# Shaping a minibinder for a Streptomyces polyketide cyclase/dehydrase

The target, a polyketide cyclase/dehydrase from Streptomyces: MTTTTVVVERRVAASPGRVWEAITDLPDLPRVLSGVQRVEVLTEGVFGVGTRWRETRRMLGREATEEMTVTECEPPDRYVTSAASHGMRYVSELSLRADGPSGSVLRMAFSARPAHGRTPGPLARLLARLGARAVSRALAKDLDDIARAVESRY

The starting binder, 70 residues with three helices: MSAAARQLMRYANDVYNYVAEKRETGKDNKKGKKIAIEGLRVLAKMVKDDDDEAKKLYDELLKLLGIKVD

Co-folded model of the target and the binder:
């Protein structure tokens, strides 16, 4: 399986600063993100490089937990999480840009690749394509949840 | 934020590992097969119901897993 890359965007009727506050308020994520059951913040201090949390999600009746680590952070514009687990490497970038005086575009770029290189082939390409479509829908749902929470809050 | 995406890609990896192992060793790992089938079903359910390309991809992958289609 080769590198899978998915990018989704969502316009949010709130300033980048307001959206940034919502996406970095880790303890509030279970209320905001419909798929998140709980968040355990593992580090102290202001959200930034080195921030770590465990995020438990329920998907089709199954729970799974992912440990998230912030590896880049440029508030209030972007942050990157990275991880390696179970033979995969993941990188996610959340970023914001202004869209008019009171709007934002919230962007998620996600990539996943095997930790060990693999020869490309029909199986890897089929799985990457199906995976990308499922990931795209899951990420879009998260961005929609964020937009609705921020827009309804104010 | 991207935890669901990681979980979905782990399912895809499970399918790949099962098929790759079967090709390389000739062994049909029954536990690995069950995990792979389950993962494939999750991936298929997480796409839109009217996503015809995803349905075609799912059917092709079932054939590679040795599961009858129709």
């Amino acid at each position: 399986m080769t590198t899978t890359t998915v990018v989704v965007e969502r316009r949010v009727a709130a300033s980048p600063g307001r959206v940034w506050e919502a996406i970095t308020d880790l303890p509030d994520l279970p209320r905001v993100l419909s798929g998140v059951q709980r968040v355990e913040v593992l580090t102290e201090g202001v959200f930034g490089v080195g921030t770590r949390w465990r995020e438990t999600r329920r998907m089709l009746g199954r729970e799974a937990t992912e440990e998230m680590t912030v590896t880049e952070c440029e508030p209030p514009d972007r942050y990157v999480t990275s991880a390696a687990s179970h033979g995969m490497r993941y990188v996610s970038e959340l970023s914001l840009r202004a869209d008019g005086p009171s709007g934002s575009v919230l962007r998620m770029a996600f990539s996943a690749r095997p930790a060990h290189g693999r020869t490309p082939g029909p199986l890897a390409r089929l799985l990457a394509r199906l995976g990308a479509r499922a990931v795209s829908r899951a990420l879009a749902k998260d961005l929609d949840d964020i937009a609705r929470a921020v827009e309804s809050r104010y | 934020m991207s935890a669901a995406a990681r979980q979905l890609m782990r399912y895809a990896n499970d399918v790949y590992n099962y098929v790759a192992e079967k090709r390389e060793t000739g062994k049909d790992n029954k536990k690995g097969k069950k995990i792979a089938i389950e993962g494939l079903r999750v991936l298929a359910k997480m796409v839109k119901d009217d996503d015809d390309e995803a349905k075609k991809l799912y059917d092709e992958l079932l054939k590679l897993l040795g599961i009858k289609v129709d």

The site lay between the target's strands and its helical stretch from Leu123 to Ile146. The binder's N-terminus and first helix ran between them, meeting hydrophobic target residues such as Phe110 and Val135 and charged ones such as Arg57, Glu66 and Arg118. Its second helix reached target Met59 and Leu60, and its third lay along target Leu126 to Arg133.

All structures and effects here came from a predictive model, and real binding may differ. Each mutant was compared with the parent, meaning the best design up to that point.

## The N-terminus and the target's strands

The first mutant, with lysine in place of Ala3 and valine in place of Ala5, was predicted to bind much worse. In the parent, Ala3 sat against target Glu55, Arg57 and Glu66, and Ala5 against target Phe110, Val135 and Leu139. The model could not place the mutant reliably, so crowding by the larger side chains was only a possible explanation.

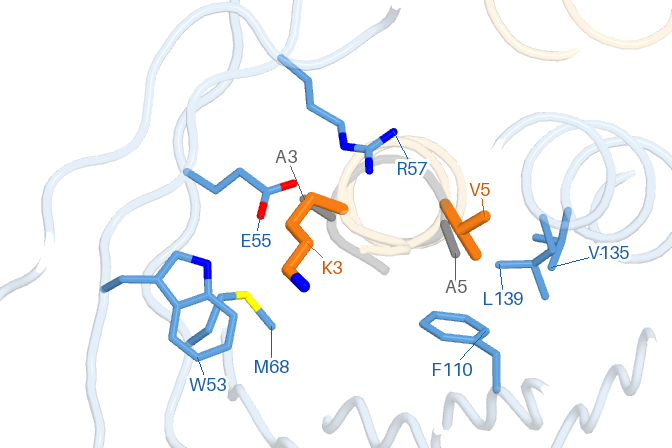
Lysine in place of Ala3 and valine in place of Ala5 near target Arg57 and Phe110, with old side chains gray, new ones orange and target residues blue. Here and below, any dashes link polar atoms that lie close in one sampled model; the text goes by what most predictions agree on, which may be fewer bonds.

Lysine in place of Ser2, with threonine in place of Ala4, also greatly weakened predicted binding. Ser2 had hydrogen-bonded to target Ser92 and touched Phe110. The lysine instead lay against target Met68, Thr81, Ser92 and Met108 and bonded to Tyr79, while the threonine bonded to target Arg57. Burying a charge may have been costly, and binder Asn13 and Asn17 also lost their hydrogen bonds to target Arg118.

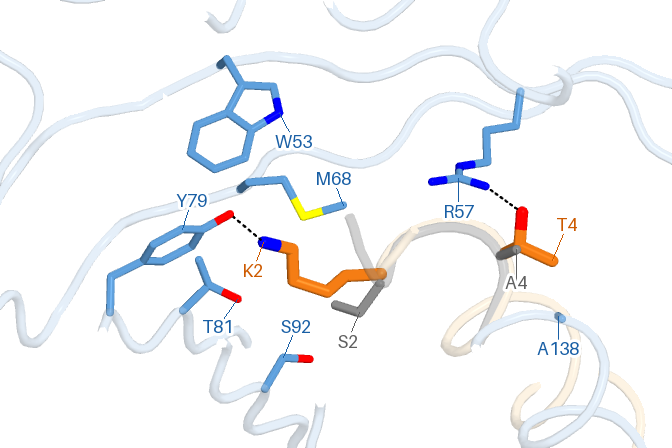
Lysine in place of Ser2 and threonine in place of Ala4, with target Arg57, Tyr79 and Ser92.

## The target's helical flank and the N-terminal pocket

Alanine in place of Val47 and asparagine in place of Leu57 left predicted binding about the same. The alanine still met target Arg133 and Ala134, whereas the asparagine kept target Leu126 but let go of Arg129 and Leu130. Binder Asp49 took over from Asp51 in pairing with target Arg133, perhaps cushioning the change.

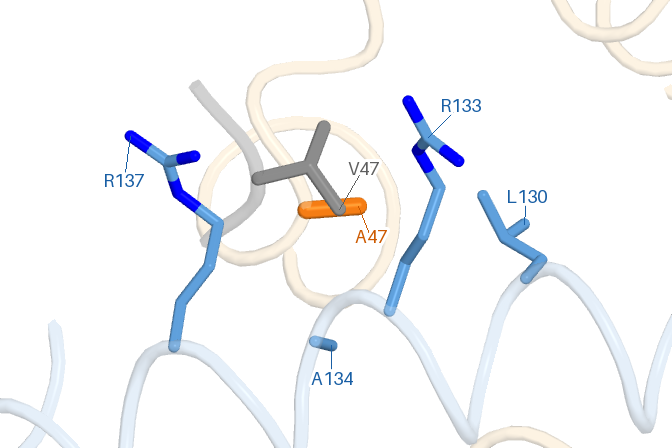
Alanine in place of Val47, beside target Arg133 and Ala134.

With glycine in place of Met1 and aspartate in place of Tyr11, the binder was about as likely to bind, by the model. The methionine's contacts with target Leu33, Leu94, Met108 and Ile146 disappeared. A hydrogen bond from the glycine backbone to target Asp142, and a salt bridge from the aspartate to target Arg62, may have compensated.

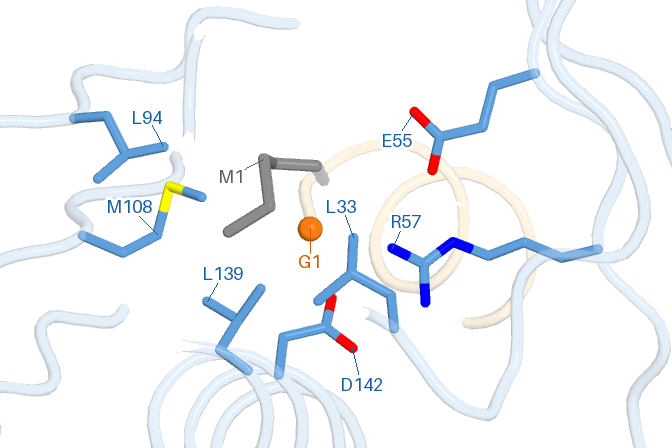
Glycine in place of binder Met1, with target Leu33, Leu94, Met108 and Asp142.

Arginine in place of Ala3 and isoleucine in place of Glu38 were predicted to weaken binding sharply. Of the alanine's target partners, the arginine retained only Arg57, a like charge, and the isoleucine gave up a salt bridge to target Arg62. Binder Arg6 and Gln7 also lost hydrogen bonds to the target backbone, suggesting that bulk at position 3 had disturbed the helix's seating.

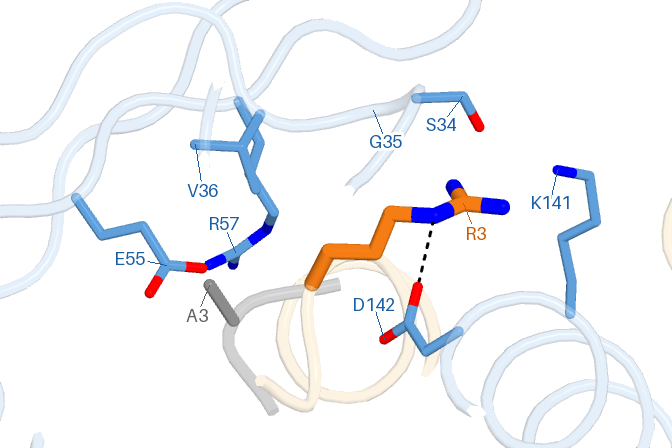
Arginine in place of Ala3, near target Glu55, Arg57 and Asp142.

Methionine in place of Leu40, together with asparagine in place of Leu61, made predicted binding weaker. The methionine settled against target Leu130, which the leucine had only grazed. The asparagine stayed beside target Leu126 and Leu127, where a polar amide was probably a poorer partner than leucine.

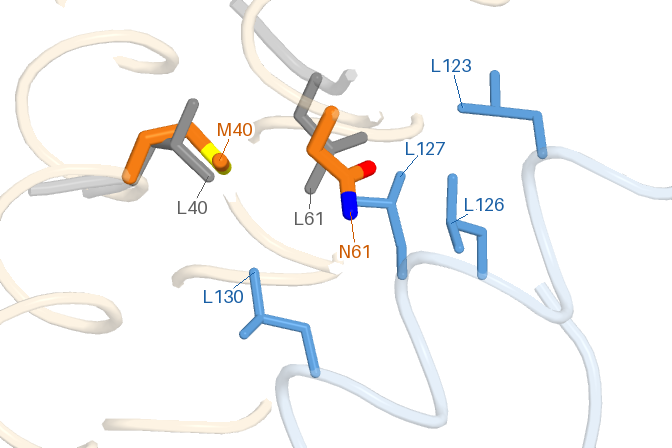
Asparagine in place of Leu61 and methionine in place of Leu40, with target Leu126, Leu127 and Leu130.

## Along the binder's first helix

A mutant with tyrosine in place of Ala5 and lysine in place of Gln7 was much less likely to bind, by the model. The tyrosine kept the alanine's partners, reached target Ala138 and hydrogen-bonded to Asp142, while the lysine lost the glutamine's bond to the backbone of target Ala64. Extra contacts did not mean a better fit, possibly because the ring needed more room than the site offered.

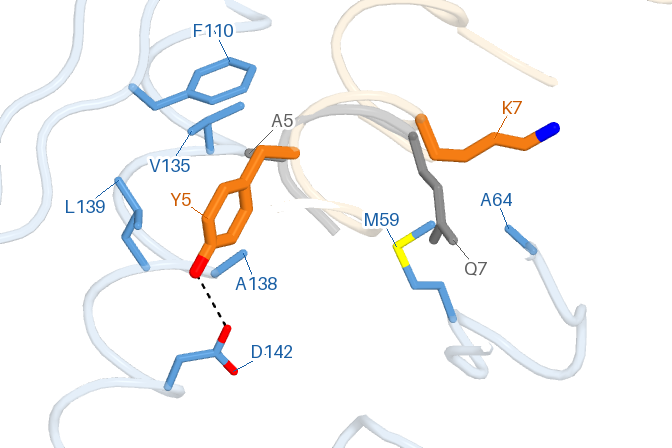
Tyrosine in place of Ala5 and lysine in place of Gln7, with target Ala64, Phe110 and Asp142.

Arginine in place of Gln7 and valine in place of Met46 made little difference to predicted binding. The arginine stayed against target Met59 and Ala64 without the backbone bond, and the valine touched target Met59 and Ala134. Changes elsewhere may have balanced out: binder Asp50 paired with target Arg137, but binder Asn13 released target Arg118.

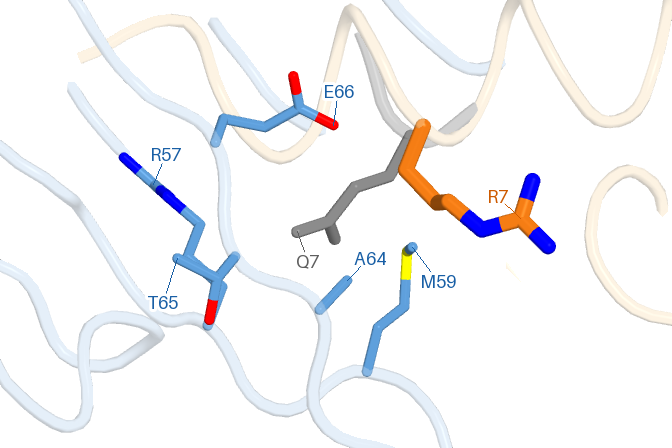
Arginine in place of Gln7, beside target Met59 and Ala64.

With arginine in place of Tyr16 and lysine in place of Leu43, predicted binding was far weaker. The tyrosine had rested against target Met1, Arg118, Leu123, Ala124 and Leu127, whereas the arginine merely brushed Leu127. The lysine lay against target Leu130 and Ala134. Either positive charge could have been at fault, one being near target Arg118 and the other on a hydrophobic surface.

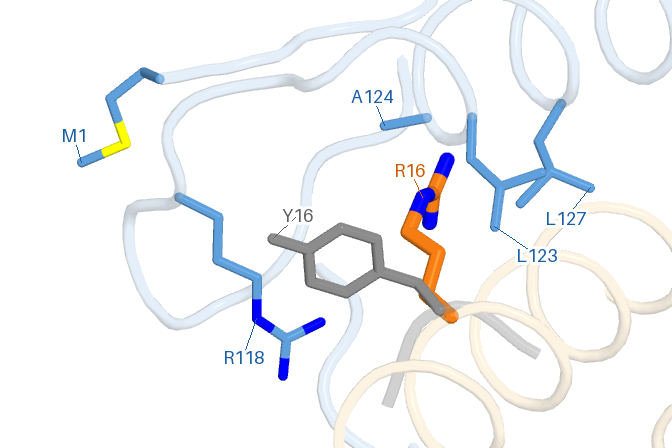
Arginine in place of Tyr16, with target Arg118, Leu123 and Leu127.

Proline in place of Arg6 and leucine in place of Ala54 were predicted to weaken binding. The proline kept target Glu66, Tyr90 and Phe110 but lost Met68 and the hydrogen bond to the Glu67 backbone. The leucine made fuller contact with target Arg133, which apparently did not make up for the arginine's lost reach.

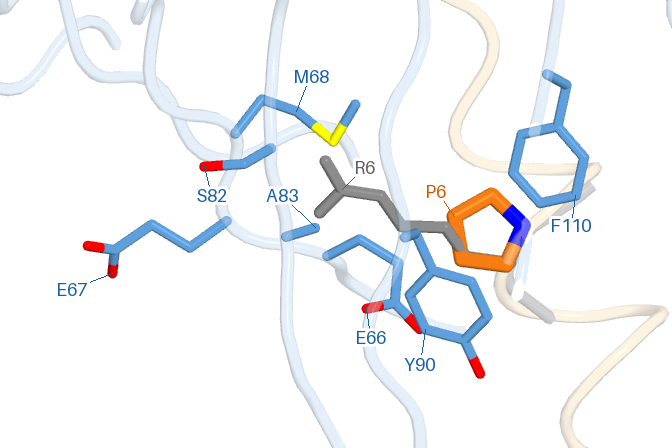
Proline in place of Arg6, with target Glu66, Met68, Tyr90 and Phe110.

Leucine in place of Ala5, paired with aspartate in place of Glu53, gave a mutant predicted to bind much worse. Glu53 had formed salt bridges with target Arg129 and Arg133, but the new complex was too uncertain for contacts to be read. The result fitted the idea of limited room between position 5 and target Phe110, Val135 and Leu139.

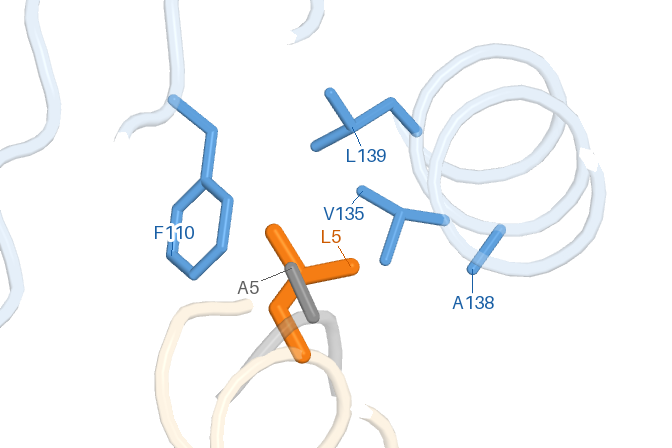
Leucine in place of Ala5, with target Phe110, Val135 and Leu139.

## Around target Met59 and Glu66

Leucine in place of Glu38 and histidine in place of Met46 left predicted binding essentially unchanged. The leucine touched target Arg62 without a salt bridge, and the histidine kept target Met59 while adding Ala134. That bridge thus seemed dispensable, which cast suspicion on arginine at position 3 in the earlier mutant lacking Glu38.

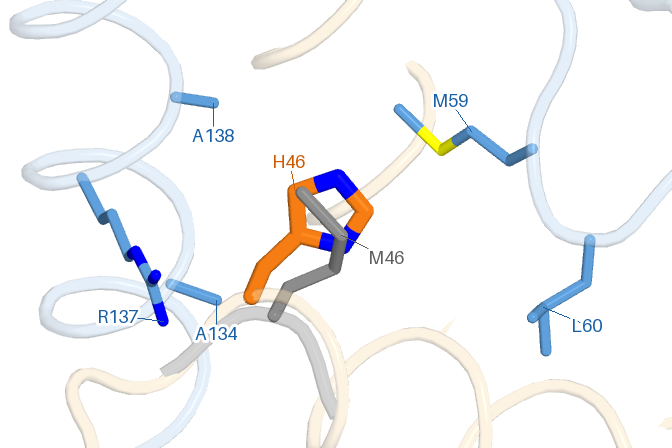
Histidine in place of Met46, near target Met59, Leu60 and Ala134.

The mutant with leucine in place of Arg10 and isoleucine in place of Val19 was predicted to bind about as well as the parent. The leucine preserved contact with target His86 but not the salt bridge to Glu66, and the isoleucine met target Leu123 as the valine had. This charge pair too appeared nonessential.

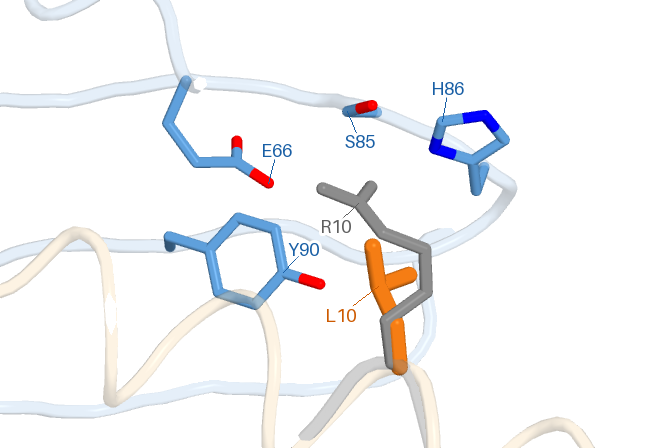
Leucine in place of Arg10, with target Glu66, His86 and Tyr90.

Asparagine in place of Ala5 and isoleucine in place of Leu8 made binding less likely, by the model. The asparagine put a larger, polar group among the alanine's hydrophobic partners, probably a poor match. The isoleucine held on to target Ala134 and Val135 but lost Met59, so either replacement could have contributed.

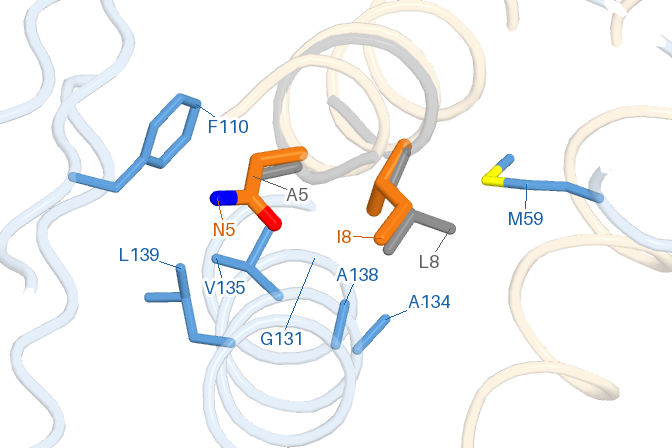
Isoleucine in place of Leu8 and asparagine in place of Ala5, with target Met59, Phe110 and Val135.

Arginine in place of Gln7, this time with isoleucine in place of Leu57, was predicted to strengthen binding. The arginine again lay against target Met59 and Ala64 without the glutamine's backbone bond, and the isoleucine kept target Leu126, Arg129 and Leu130. These contacts did not explain the gain. This mutant succeeded the starting design as the parent, carrying both replacements forward.

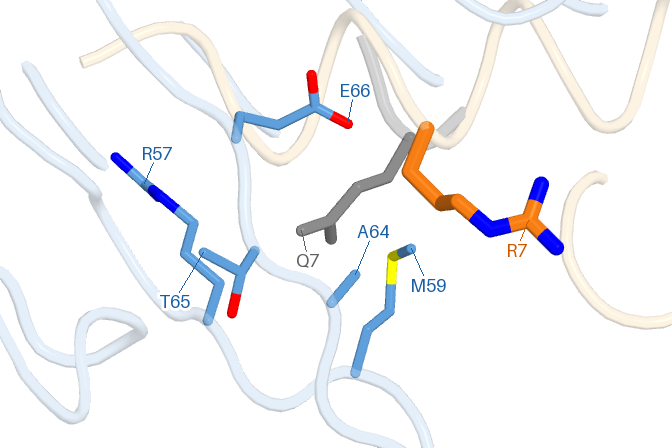
Arginine in place of Gln7, with target Arg57, Met59, Ala64 and Glu66.

## From target Phe110 to the Arg118 loop

Methionine in place of Arg7 and proline in place of Met9 made predicted binding much weaker. Position 7 kept its partners, but the proline lost target Met1, Thr4 and Gly131 while gaining Tyr90. Proline lacks the backbone NH that hydrogen-bonds within a helix, so it may also have distorted the binder's main contact helix.

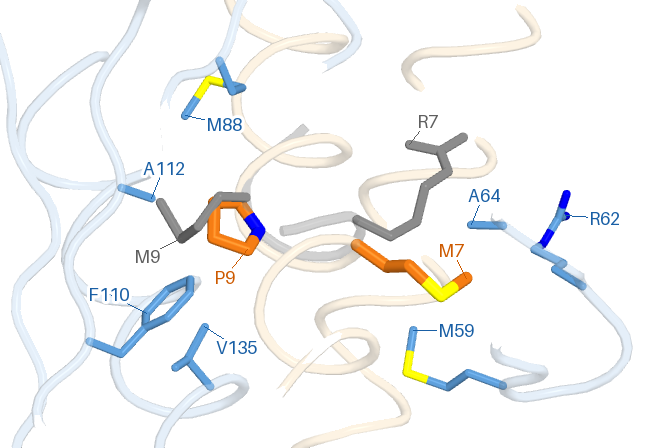
Proline in place of Met9 and methionine in place of Arg7, with target Met59, Phe110 and Val135.

Isoleucine in place of Met1 and aspartate in place of Tyr16 had no clear effect on predicted binding. The isoleucine retained only target Met108 and a backbone bond to Glu55. The aspartate gave up most of the ring's contacts but touched the target's own Met1 and bonded to its backbone. An aromatic residue at position 16 therefore seemed unnecessary.

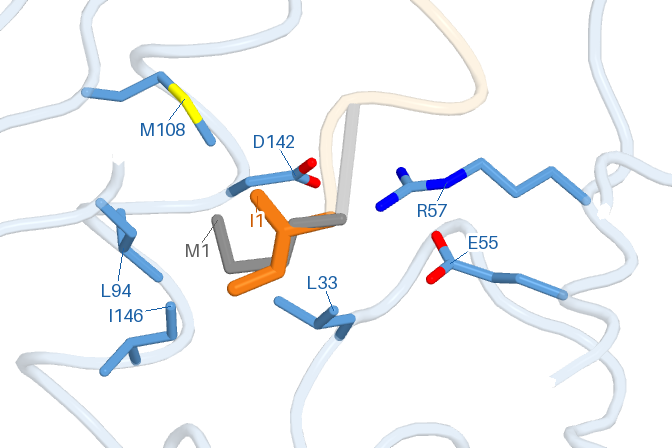
Isoleucine in place of binder Met1, with target Leu33, Glu55 and Met108.

With methionine in place of Leu8 and tryptophan in place of Tyr16, the binder was predicted to bind worse. The methionine lost target Val135. The tryptophan kept all the tyrosine's partners, but binder Asn13 and Asn17 no longer bonded to target Arg118, which the larger ring may have nudged aside.

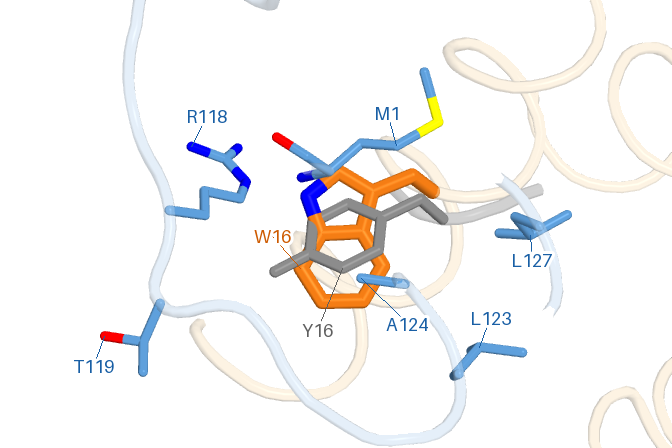
Tryptophan in place of Tyr16, with target Arg118, Leu123, Ala124 and Leu127.

Glutamate in place of Ala12 and isoleucine in place of Val19 made predicted binding stronger, and this mutant became the parent. The alanine had touched only target Met1, whereas the glutamate formed a salt bridge with target Arg118 and lay against Leu127. The isoleucine kept target Leu123. Binder Arg7 gained hydrogen bonds to the backbone of target Arg57 and Arg62, although binder Tyr16 left target Leu123 and Leu127. The new charge pair was a plausible cause, but the glutamate was never tested alone.

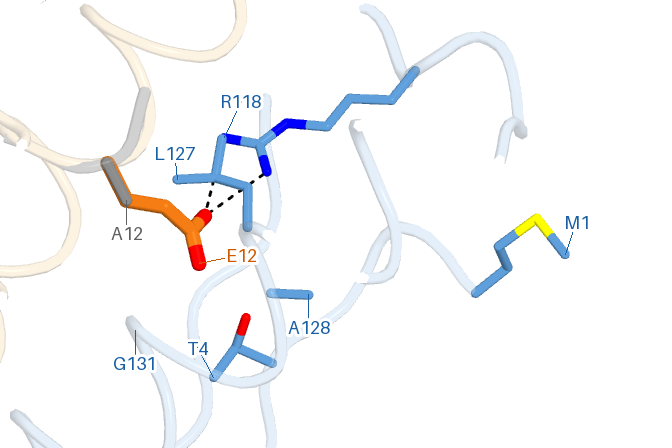
Glutamate in place of Ala12, with target Arg118 and Leu127.

## The whole interface

The best design carried Arg7, Glu12, Ile19 and Ile57. It was predicted to bind far better than the starting binder, with a confidently modelled interface.

Its sequence: MSAAARRLMRYENDVYNYIAEKRETGKDNKKGKKIAIEGLRVLAKMVKDDDDEAKKIYDELLKLLGIKVD

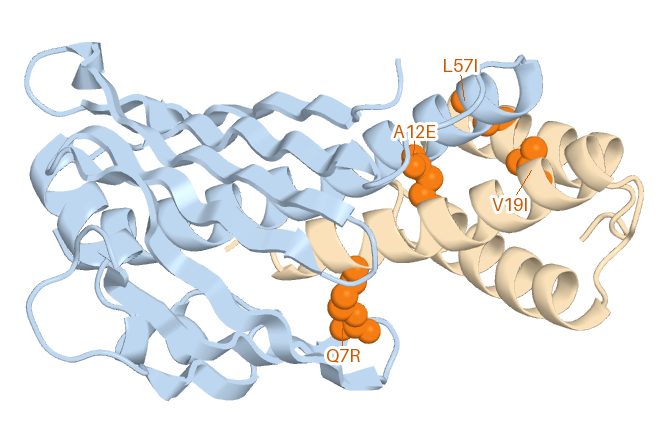
The final complex, with the target pale blue, the binder pale orange and side chains that differ from the start as orange spheres.

Because replacements came in pairs, the lessons about single positions remained inferences. The predictions favored a binder whose first helix carried the interface, beginning with small residues: Ser2 at target Ser92, Ala3 beside target Arg57, and Ala5 against target Phe110, Val135 and Leu139. Further along, they favored long arginines at 6 and 7 reaching the target backbone, hydrophobic Leu8 and Met9 around target Val135, and an acidic residue at 12 facing target Arg118. On the flank, they favored nonpolar side chains at binder positions 19, 43, 57 and 61, covering target Leu123, Leu126, Leu127 and Leu130.

The predictions tolerated some change at binder positions 1, 10, 11, 38, 46 and 47, as well as aspartate at 16 and asparagine at 57. They went against mutants with larger residues at 2 through 5, proline at 6 or 9, substitutes for Leu8, arginine or tryptophan at 16, or polar residues at 43 or 61.